# Side-chain changes in an antibody Fv directed at the ATP synthase epsilon chain

The target is the epsilon chain of ATP synthase from a Deltaproteobacteria bacterium, a small subunit of the enzyme's central stalk. The site combines a face of β-strands, the loops beside them and a neighbouring helical surface. The binder is an antibody Fv, with a heavy and a light variable domain.

Target sequence: MKIEIVTPYQNIASDEAEEIYAVGPKGEFGVLPGHAHYVTPLAIGRLYYKKGGKRHAFVVEGGFLEVFEEKALVMADHVERAEELDAAKSRQELDKLEKQLGQGNLEAEQYEQLQRHRLKEQARLQAASEL

Starting binder: VH: DVQLQESGPSLVKPSQTLSLTCSVTGDSISLGSWSWIRKFPGNRLEYMGYVKSSGSTNYNPSLKSRISITRDTSKNQYYLDLNSVTTEDTATYYCANSDGVYWGQGTLVTVSA VL: DIVLTQSPATLSVTPGNSVSLSCRASQSVILLVHWYQQKSHESPRLLIKYASMLQSGIPSRFRGRGRGTRFRLSINSVETEDFGMYFCQQSYSIPPTFGGGTKLEIK

The two are predicted to dock like this:
């Protein structure tokens, strides 16, 4: 099936995919060829697809996945390619964030911002491990 | 809450470099993608380019030889440099996050001898 | 570059009436058209992403539709705050491009 990964500012990828995996509201899910038409929201997380035994991984923030007529369209707010990620830096950031979140003296808005940042860094580590 | 603010000169002479700063508060510029867009007299909008969360850039091909977008993550600022300007570069310049949700107020730059 | 042609260039309307603004792409952009409003002396405001996805805080009287080369923005029962410029923008191909705009003005 075809996959297209786009943002409001760039077409990130256009390729053939055997299997597609992403994170939705209920957790990770897979899309295989032959699925009926559907649309699902995406959570912050790793999205990857398989082609010829190789995994192509991305970090996706926000948006939707539409599957129609053997085409998958990922319409995200923000996308990062695994090849552009620095796993060591993300590990360092995650350690800092976990320390900050564990201190217990945060306002609700600060707590939510730090949790979203932690989710992004976790997704970055997951995507980078696919290289 | 995310806020963007453009700063820089309002008047630039032809053949000089137009340099603008976008100051960002409420979000880290290392976590998103950040754009420059300009609006010419007559209401024509042009997407100039952006810098990704990785630090790499993507430019409008029509500007590729003249444009540079850089950032300083320690100051949470990103920058536009447009070389060799002409009067046709007179426009209101906006910084924005790349998905278009947050915009600066815009700054008018006039290129005139 | 992908050219977006907006029509009409100017649309005069009495508040309470409904309007529809057109955006046509020179080639298919699938769903990758976004709509902005810009009032005098203000920055652009994102109304709709991906042809039909209404943004948070935007009134439900705004509706987008389209796929391929033809897109429309509808405003049901125009209010006085809606007057200003409307732009479509494509993000399918580099560079992203904007339409020439439609000015919505009071009749």
């Amino acid at each position: 099936m075809k996959i297209e990964i786009v943002t409001p500012y760039q077409n990130i990828a256009s390729d053939e995919a055997e299997e597609i995996y992403a994170v939705g509201p209920k957790g990770e899910f897979g899309v295989l060829p032959g699925h009926a038409h559907y649309v699902t929201p995406l959570a912050i997380g790793r999205l990857y697809y398989k082609k010829g035994g190789k995994r192509h991984a991305f970090v996706v923030e926000g948006g939707f996945l539409e599957v129609f007529e053997e085409k998958a369209l990922v319409m995200a707010d923000h996308v990062e390619r695994a090849e552009e990620l620095d796993a060591a830096k993300s590990r360092q950031e995650l350690d800092k964030l976990e320390k900050q979140l564990g201190q217990g003296n945060l306002e609700a808005e600060q707590y939510e911002q730090l949790q979203r940042h932690r989710l992004k860094e976790q997704a970055r580590l997951q995507a980078a491990s696919e290289l | 809450d995310v806020q963007l603010q453009e700063s820089g000169p309002s008047l630039v002479k032809p053949s000089q470099t137009l340099s603008l700063t976008c100051s960002v508060t409420g979000d880290s510029i290392s976590l998103g993608s950040w754009s420059w867009i300009r609006k010419f007299p007559g209401n024509r909008l042009e997407y100039m380019g952006y810098v990704k969360s990785s630090g790499s850039t993507n430019y409008n091909p029509s500007l590729k030889s003249r444009i540079s977008i850089t950032r300083d993550t320690s100051k949470n600022q990103y920058y536009l440099d447009l070389n060799s300007v002409t009067t046709e570069d007179t426009a209101t310049y906006y910084c924005a996050n790349s998905d278009g949700v947050y915009w600066g107020q815009g700054t008018l730059v006039t290129v005139s001898a | 570059d992908i050219v977006l042609t907006q029509s009409p260039a100017t649309l005069s309307v009495t508040p309470g009436n409904s309007v529809s603004l057109s955006c046509r792409a020179s080639q298919s952009v699938i769903l990758l058209v976004h709509w902005y409003q810009q009032k005098s002396h203000e920055s652009p405001r994102l109304l709709i992403k991906y042809a039909s996805m209404l943004q948070s805080g935007i009134p439900s009287r705004f509706r987008g539709r389209g796929r391929g080369t033809r897109f429309r923005l509808s405003i049901n029962s125009v209010e006085t705050e809606d007057f200003g410029m409307y732009f479509c923008q494509q993000s399918y191909s580099i560079p992203p491009t904007f339409g020439g705009g439609t000015k919505l003005e009071i009749k």

Nothing here comes from experiment: all structures and binding effects are computed predictions. Binder residues carry the prefix H: for the heavy chain or L: for the light chain, while target residues have no prefix. Numbering runs sequentially along each chain and follows no antibody convention.

In the starting model, both chains gather around the target stretch from Val6 to Gln10, which turns at Pro8 and Tyr9. The light chain also covers a nonpolar patch formed by Phe64, Leu73 and Met75. The acidic residues Glu66, Asp77, Glu80 and Glu84 lie around these contacts, and CDR-H1 reaches the helix bearing His117. Each design is built on the current lead and compared with it, beginning with the starting binder.

## Design 1: H:D99S

H:Asp99, in CDR-H3, rests against Pro8 with its carboxylate near that of Asp77. The change substitutes a small, neutral serine.

The predicted effect is positive, and this design becomes the current lead. H:Ser99 touches Asp77, while L:Lys49 loses its contact with Pro8 and L:Ser91 its hydrogen bond to the Pro8 backbone. Relief of repulsion between neighbouring negative charges probably outweighs these losses.

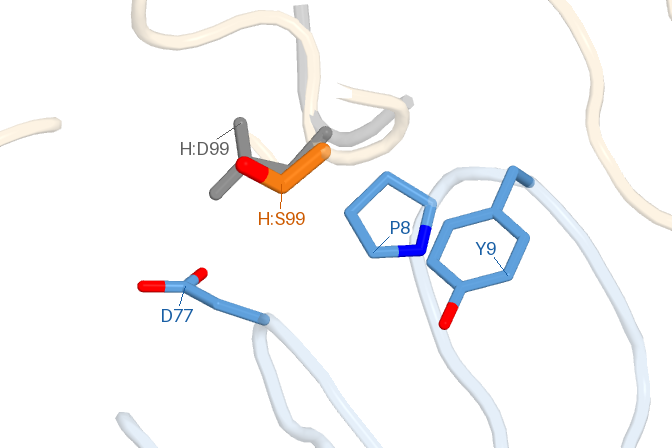
H:D99S beside Pro8, Tyr9 and Asp77, with the old side chain in gray, the new one in orange and target residues in blue. Each close-up shows one of several predicted models, with close polar atoms joined by dashes; a bond that most other predictions lack is treated as absent in the text.

## Design 2: L:Y50Q

L:Tyr50, in CDR-L2, lies against Val6, Thr7, Pro8 and Met75 and hydrogen-bonds to the backbone of Val6 and Ala76. Glutamine keeps a polar tip but has no ring.

The design is far less likely to bind, by the model, and is dropped. No reliable binding arrangement emerges, so new contacts cannot be described. A flexible amide is probably a poor substitute for a broad, rigid ring on this largely nonpolar surface.

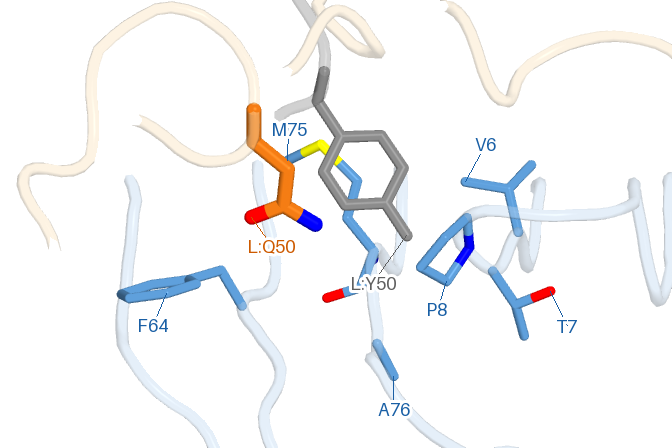
L:Y50Q with Val6, Thr7, Pro8, Phe64, Met75 and Ala76.

## Design 3: H:S33V/H:S99L/L:Y50L

Aliphatic side chains replace three residues. H:Ser33 touches and hydrogen-bonds to Tyr9, H:Ser99 touches Asp77, and L:Tyr50 spans the surface from Val6 to Met75.

The combination ranks lower and is not kept. H:Val33 meets Tyr9 and His78 without the hydrogen bond, H:Leu99 touches Pro8 and Asp77, and L:Leu50 retains only Met75. Several backbone hydrogen bonds elsewhere also disappear, although L:Ser91 regains its bond to Pro8. The added hydrocarbon seems not to repay the lost polar and ring contacts, but the cost cannot be assigned to any one change.

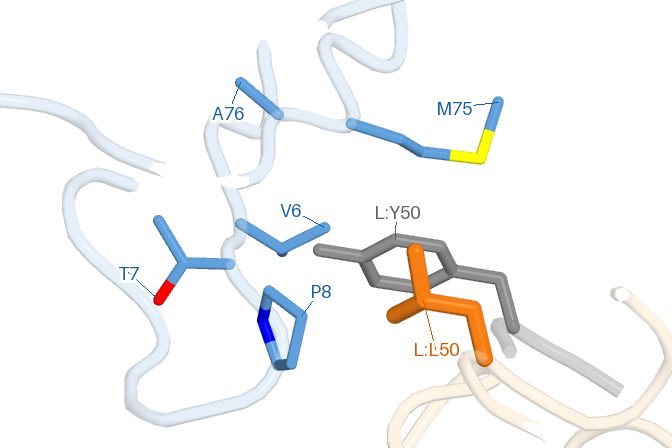
The L:Y50L change with Val6, Thr7, Pro8, Met75 and Ala76.

## Design 4: L:Y50L

Here leucine alone replaces L:Tyr50, removing the ring that covers Val6, Thr7, Pro8 and Met75 along with the hydroxyl.

This is predicted to impair binding severely, and the tyrosine stays. The model cannot place the binder with confidence. Since both glutamine and leucine fare badly, neither polarity nor hydrophobicity appears sufficient by itself, which points to the size and flat shape of the ring.

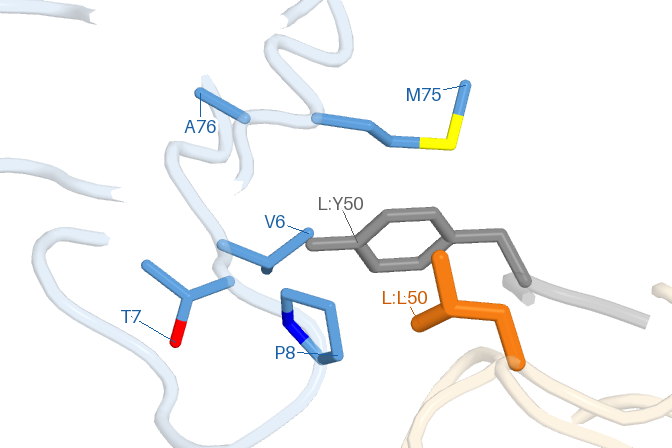
L:Y50L with Val6, Thr7, Pro8, Met75 and Ala76.

## Design 5: L:S91G

L:Ser91, in CDR-L3, touches Pro8 and Tyr9 and hydrogen-bonds to the Thr7 backbone. Glycine removes its side chain entirely.

The design is predicted to bind better and takes over as the current lead. L:Gly91 forms a main-chain hydrogen bond with the backbone of Gln10, and L:His34 gains a bond to the Pro8 backbone. The extra room and conformational freedom of glycine plausibly let the binder's loop settle directly against the target's main chain.

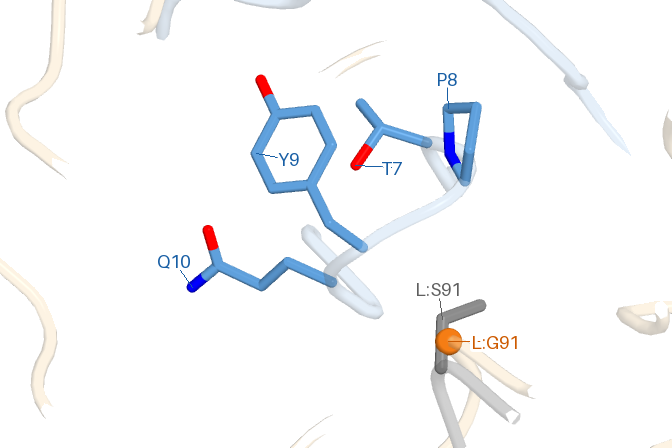
L:S91G with Thr7, Pro8, Tyr9 and Gln10.

## Design 6: H:S98A

H:Ser98, in CDR-H3, sits against Tyr9 without hydrogen-bonding to the target. Alanine is the same side chain minus the hydroxyl.

This design ranks higher, so the alanine is carried forward. H:Ala98 keeps the Tyr9 contact, and a bond between H:Ser53 and His78 is lost. The contacts alone do not explain the gain. One possibility is that a methyl group is easier to bury beside an aromatic ring than a hydroxyl with no target partner.

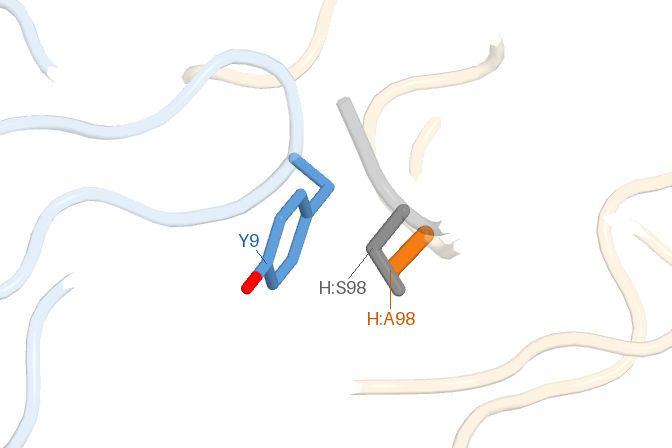
H:S98A next to Tyr9.

## Design 7: H:G32S

H:Gly32, in CDR-H1, only grazes His78. Serine adds a small polar side chain.

Predicted binding is essentially unchanged, and the current lead stands. H:Ser32 is just as marginal a neighbour of His78, suggesting that the hydroxyl fits but finds nothing useful to do.

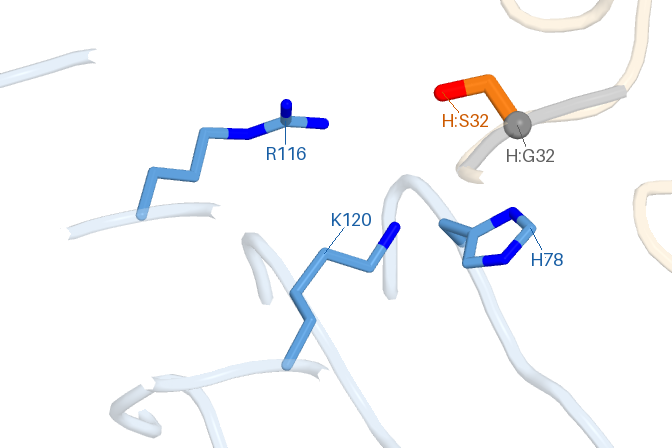
H:G32S with His78, Arg116 and Lys120.

## Design 8: H:S33Y/H:Y50L/L:G91W

All three changes surround Tyr9 and Gln10. H:Ser33 hydrogen-bonds to Tyr9, H:Tyr50 in CDR-H2 lies against both residues and bonds to Gln10, and L:Gly91 pairs with the Gln10 backbone.

The predicted effect is strongly negative, and the changes are discarded. H:Tyr33, H:Leu50 and L:Trp91 all touch Tyr9, but the hydrogen bonds of the old residues are gone. The binder shifts on the target, losing the salt bridge from H:Lys52 to Glu84 and backbone bonds from CDR-H1 to His78 and Arg124. The large new rings may crowd the loop and displace the Fv, though their effects cannot be separated from the loss of H:Tyr50.

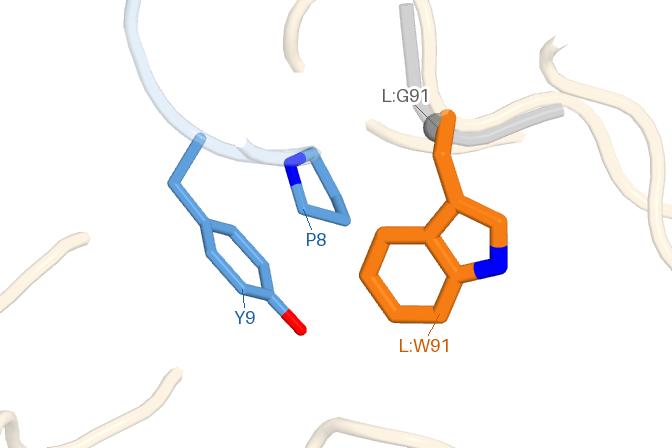
L:G91W with Pro8 and Tyr9, the old binder overlaid on the new pose.

## Design 9: L:L31K/L:L32N/L:I94Q

Three nonpolar light-chain residues become polar. In CDR-L1, L:Leu31 touches Leu73 and Met75, and L:Leu32 touches Val6. L:Ile94, in CDR-L3, has no consistent target contact.

Together the changes are predicted to improve binding, and all pass into the current lead. L:Lys31 forms a salt bridge with Glu66, L:Asn32 hydrogen-bonds to the Thr7 backbone, and L:Gln94 to the Tyr9 backbone. L:Tyr50 adds contact with Ala76, while L:His34 loses its bond to Pro8. Each new side chain finds a polar partner, which probably more than offsets the hydrophobic contact given up. Their individual shares are unknown.

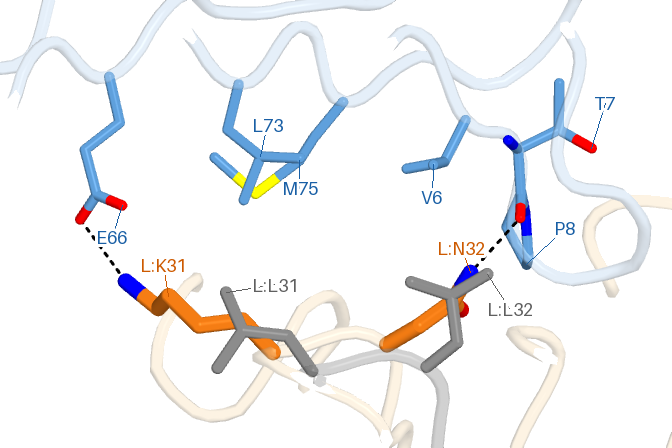
L:L31K/L:L32N with Val6, Thr7, Pro8, Glu66, Leu73 and Met75.

## Design 10: L:G91S

L:Gly91 is paired with the Gln10 backbone. This change restores the original serine among the altered light-chain neighbours.

The design is predicted to bind worse, and glycine is retained. L:Ser91 again touches Pro8 and bonds to the Thr7 backbone, but the Gln10 pairing is lost. H:Ser33 switches its hydrogen bonding from Tyr9 to His78, and H:Ser99 loses touch with Pro8. Glycine is thus preferred in both backgrounds, perhaps because even a small side chain alters how the target loop seats between the chains.

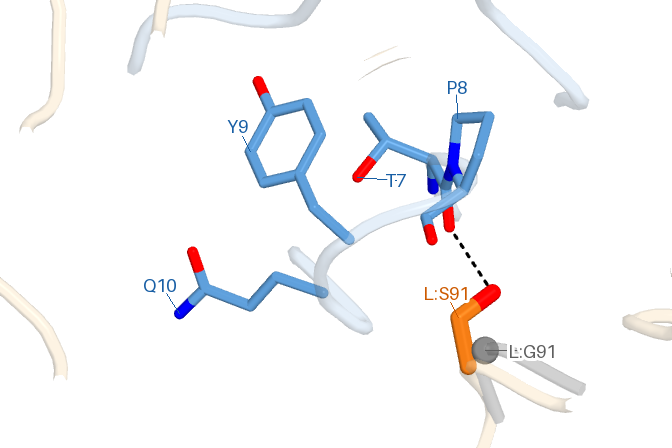
L:G91S with Thr7, Pro8, Tyr9 and Gln10.

## Design 11: H:G32S

Serine again replaces H:Gly32, still at the fringe of His78, now with the revised light chain.

The design ranks about level with the current lead and is not adopted. Contact with His78 remains slight, so the position appears indifferent to this small addition.

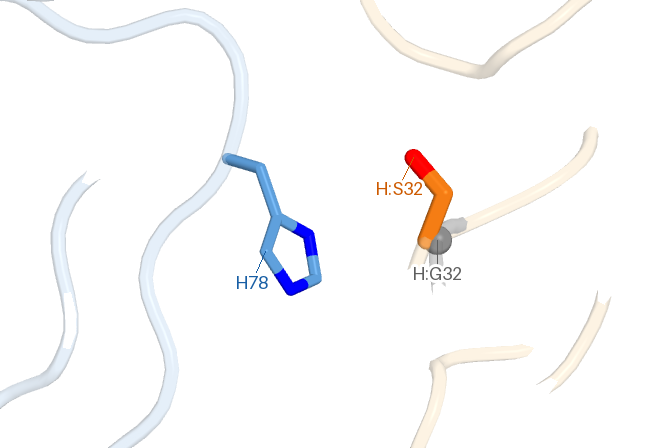
H:G32S near His78.

## Design 12: L:G91P

Proline replaces L:Gly91, the main-chain partner of Gln10.

The design ranks far lower and is set aside, with no dependable model of the complex. Proline adds bulk, restricts backbone angles and lacks an amide hydrogen. Any of these could disrupt the close approach that glycine seems to allow.

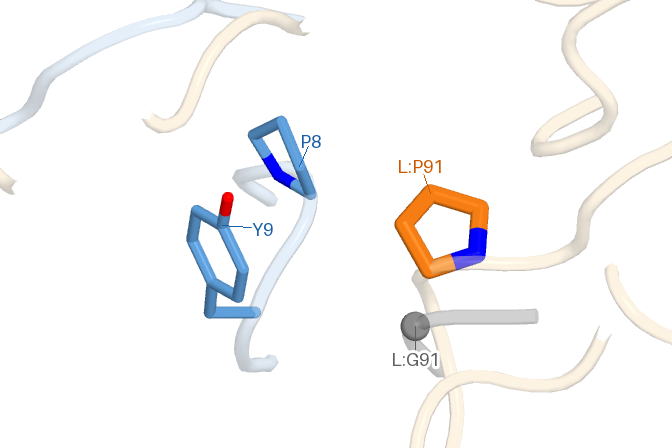
L:G91P with Pro8 and Tyr9.

## Design 13: L:Y50L

Leucine is placed at this position in the current lead, where L:Tyr50 covers Val6, Thr7, Pro8, Met75 and Ala76 and bonds to the target backbone.

The change is predicted to impair binding and is not kept. This time a complex can be modelled, with L:Leu50 touching only Met75. L:Asn32 and L:His34 pick up contacts with Pro8, and L:Tyr92 with Asn11, but H:Tyr50 loses its bond to Gln10. The changes accumulated since design 4 may cushion the loss of the ring without making up for it.

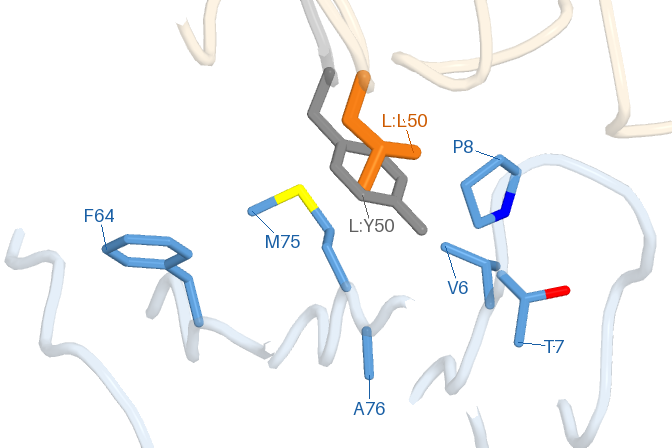
L:Y50L with Val6, Thr7, Pro8, Phe64, Met75 and Ala76.

## Design 14: H:G26L/L:Y50F/L:Y92F

H:Gly26, which just brushes Gln113, becomes leucine. Two tyrosines lose their hydroxyls: L:Tyr50, bonded to the Val6 and Ala76 backbone, and L:Tyr92, which lightly touches Glu4 and Asn11.

The net predicted effect is neutral, so the current lead remains. L:Phe50 preserves the packing of the tyrosine without its hydrogen bonds. H:Leu26 touches Glu109 and bonds through its backbone to Arg116, the L:Phe92 backbone bonds to Asn11, and H:Tyr50 loses its bond to Gln10. Set beside the leucine and glutamine results, this suggests that the ring at L:50 matters more than the hydroxyl, although the accompanying changes could mask a cost.

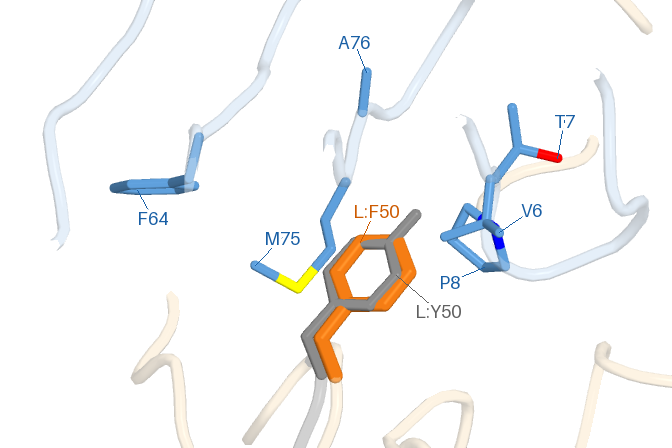
The L:Y50F change with Val6, Thr7, Pro8, Phe64, Met75 and Ala76.

## Design 15: H:V101L

H:Val101, in CDR-H3, makes no lasting contact with the target. Leucine lengthens it by one carbon.

The design is about as likely to bind as the current lead, by the model, and is not carried forward. H:Leu101 does not engage the target either, which probably explains the indifference. The backbone bond from H:Leu31 to Lys120 disappears without evident cost.

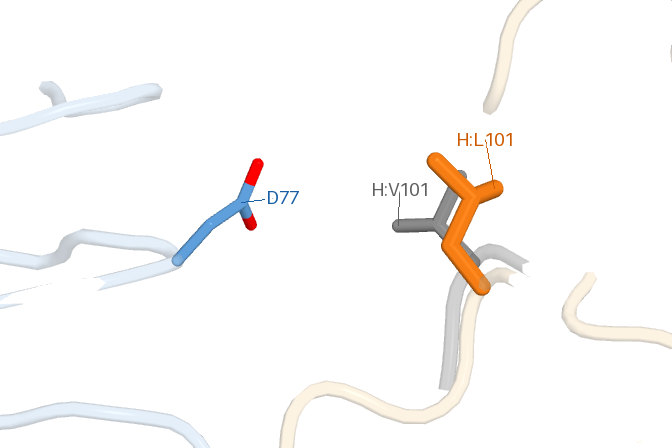
H:V101L with Asp77.

## Design 16: H:L31H/H:A98I/L:K49N

H:Leu31 lies against His117 and Lys120, with backbone bonds to His78 and Lys120. H:Ala98 touches Tyr9, and the framework residue L:Lys49 forms a salt bridge with Asp77.

The combination is predicted to bind much worse and is discarded. H:His31 keeps the His117 contact and the bond to Lys120, H:Ile98 still meets Tyr9, and L:Asn49 offers Asp77 only a neutral hydrogen bond. H:Ser33 leaves Tyr9 for His78, and H:Ser99 loses Pro8. Crowding by isoleucine and the lost charge pair are both plausible causes, and a cost from histidine cannot be excluded.

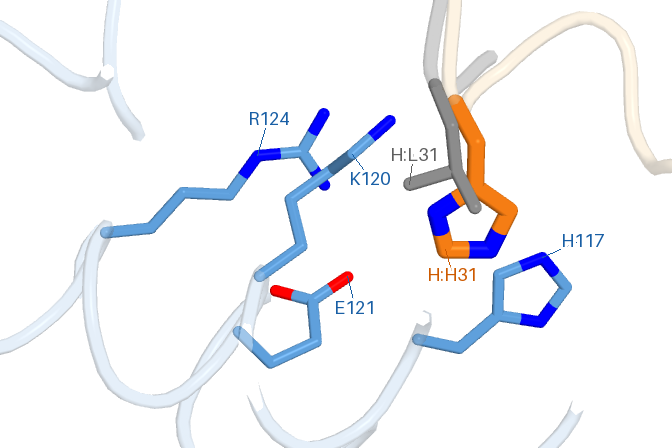
The H:L31H change with His117, Lys120, Glu121 and Arg124.

## The final design

The best design overall is design 9, which carries H:S98A/H:D99S/L:L31K/L:L32N/L:S91G/L:I94Q. It ranks far higher than the starting binder, and its interface is predicted with confidence.

Final binder: VH: DVQLQESGPSLVKPSQTLSLTCSVTGDSISLGSWSWIRKFPGNRLEYMGYVKSSGSTNYNPSLKSRISITRDTSKNQYYLDLNSVTTEDTATYYCANASGVYWGQGTLVTVSA VL: DIVLTQSPATLSVTPGNSVSLSCRASQSVIKNVHWYQQKSHESPRLLIKYASMLQSGIPSRFRGRGRGTRFRLSINSVETEDFGMYFCQQGYSQPPTFGGGTKLEIK

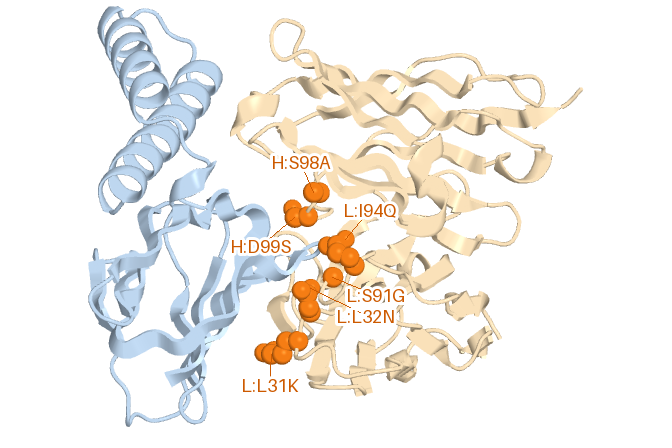
The final complex, with the target in pale blue, the binder in pale orange and side chains that differ from the start as orange spheres.

## What the predictions favor at this site

The modelled interface centres on Val6 through Gln10. The predictions favor an aromatic ring at L:50, across Val6, Pro8 and Met75, with tyrosine the best supported and phenylalanine apparently tolerated. Beside Pro8 and Tyr9 they favor small residues: glycine at L:91, alanine at H:98 and a neutral serine at H:99. H:Ser33 and H:Tyr50 complete the surroundings of Tyr9, though both are changed only in combinations.

Around this core, the predictions favor polar groups with definite partners. As a set, L:Asn32 and L:Gln94 satisfy the target backbone while L:Lys31 joins L:Arg67 at Glu66. L:Lys49 and H:Lys52 likewise complement Asp77 and Glu84, and H:Leu31 rests on the helix at His117 and Lys120.

The changes to avoid, by the model, are an acid facing Asp77, leucine or glutamine in place of the L:50 ring, and a side chain at L:91, especially proline. Combinations that add bulk around Tyr9 also rank lower, while conservative changes at the peripheral H:32 and H:101 offer no predicted gain.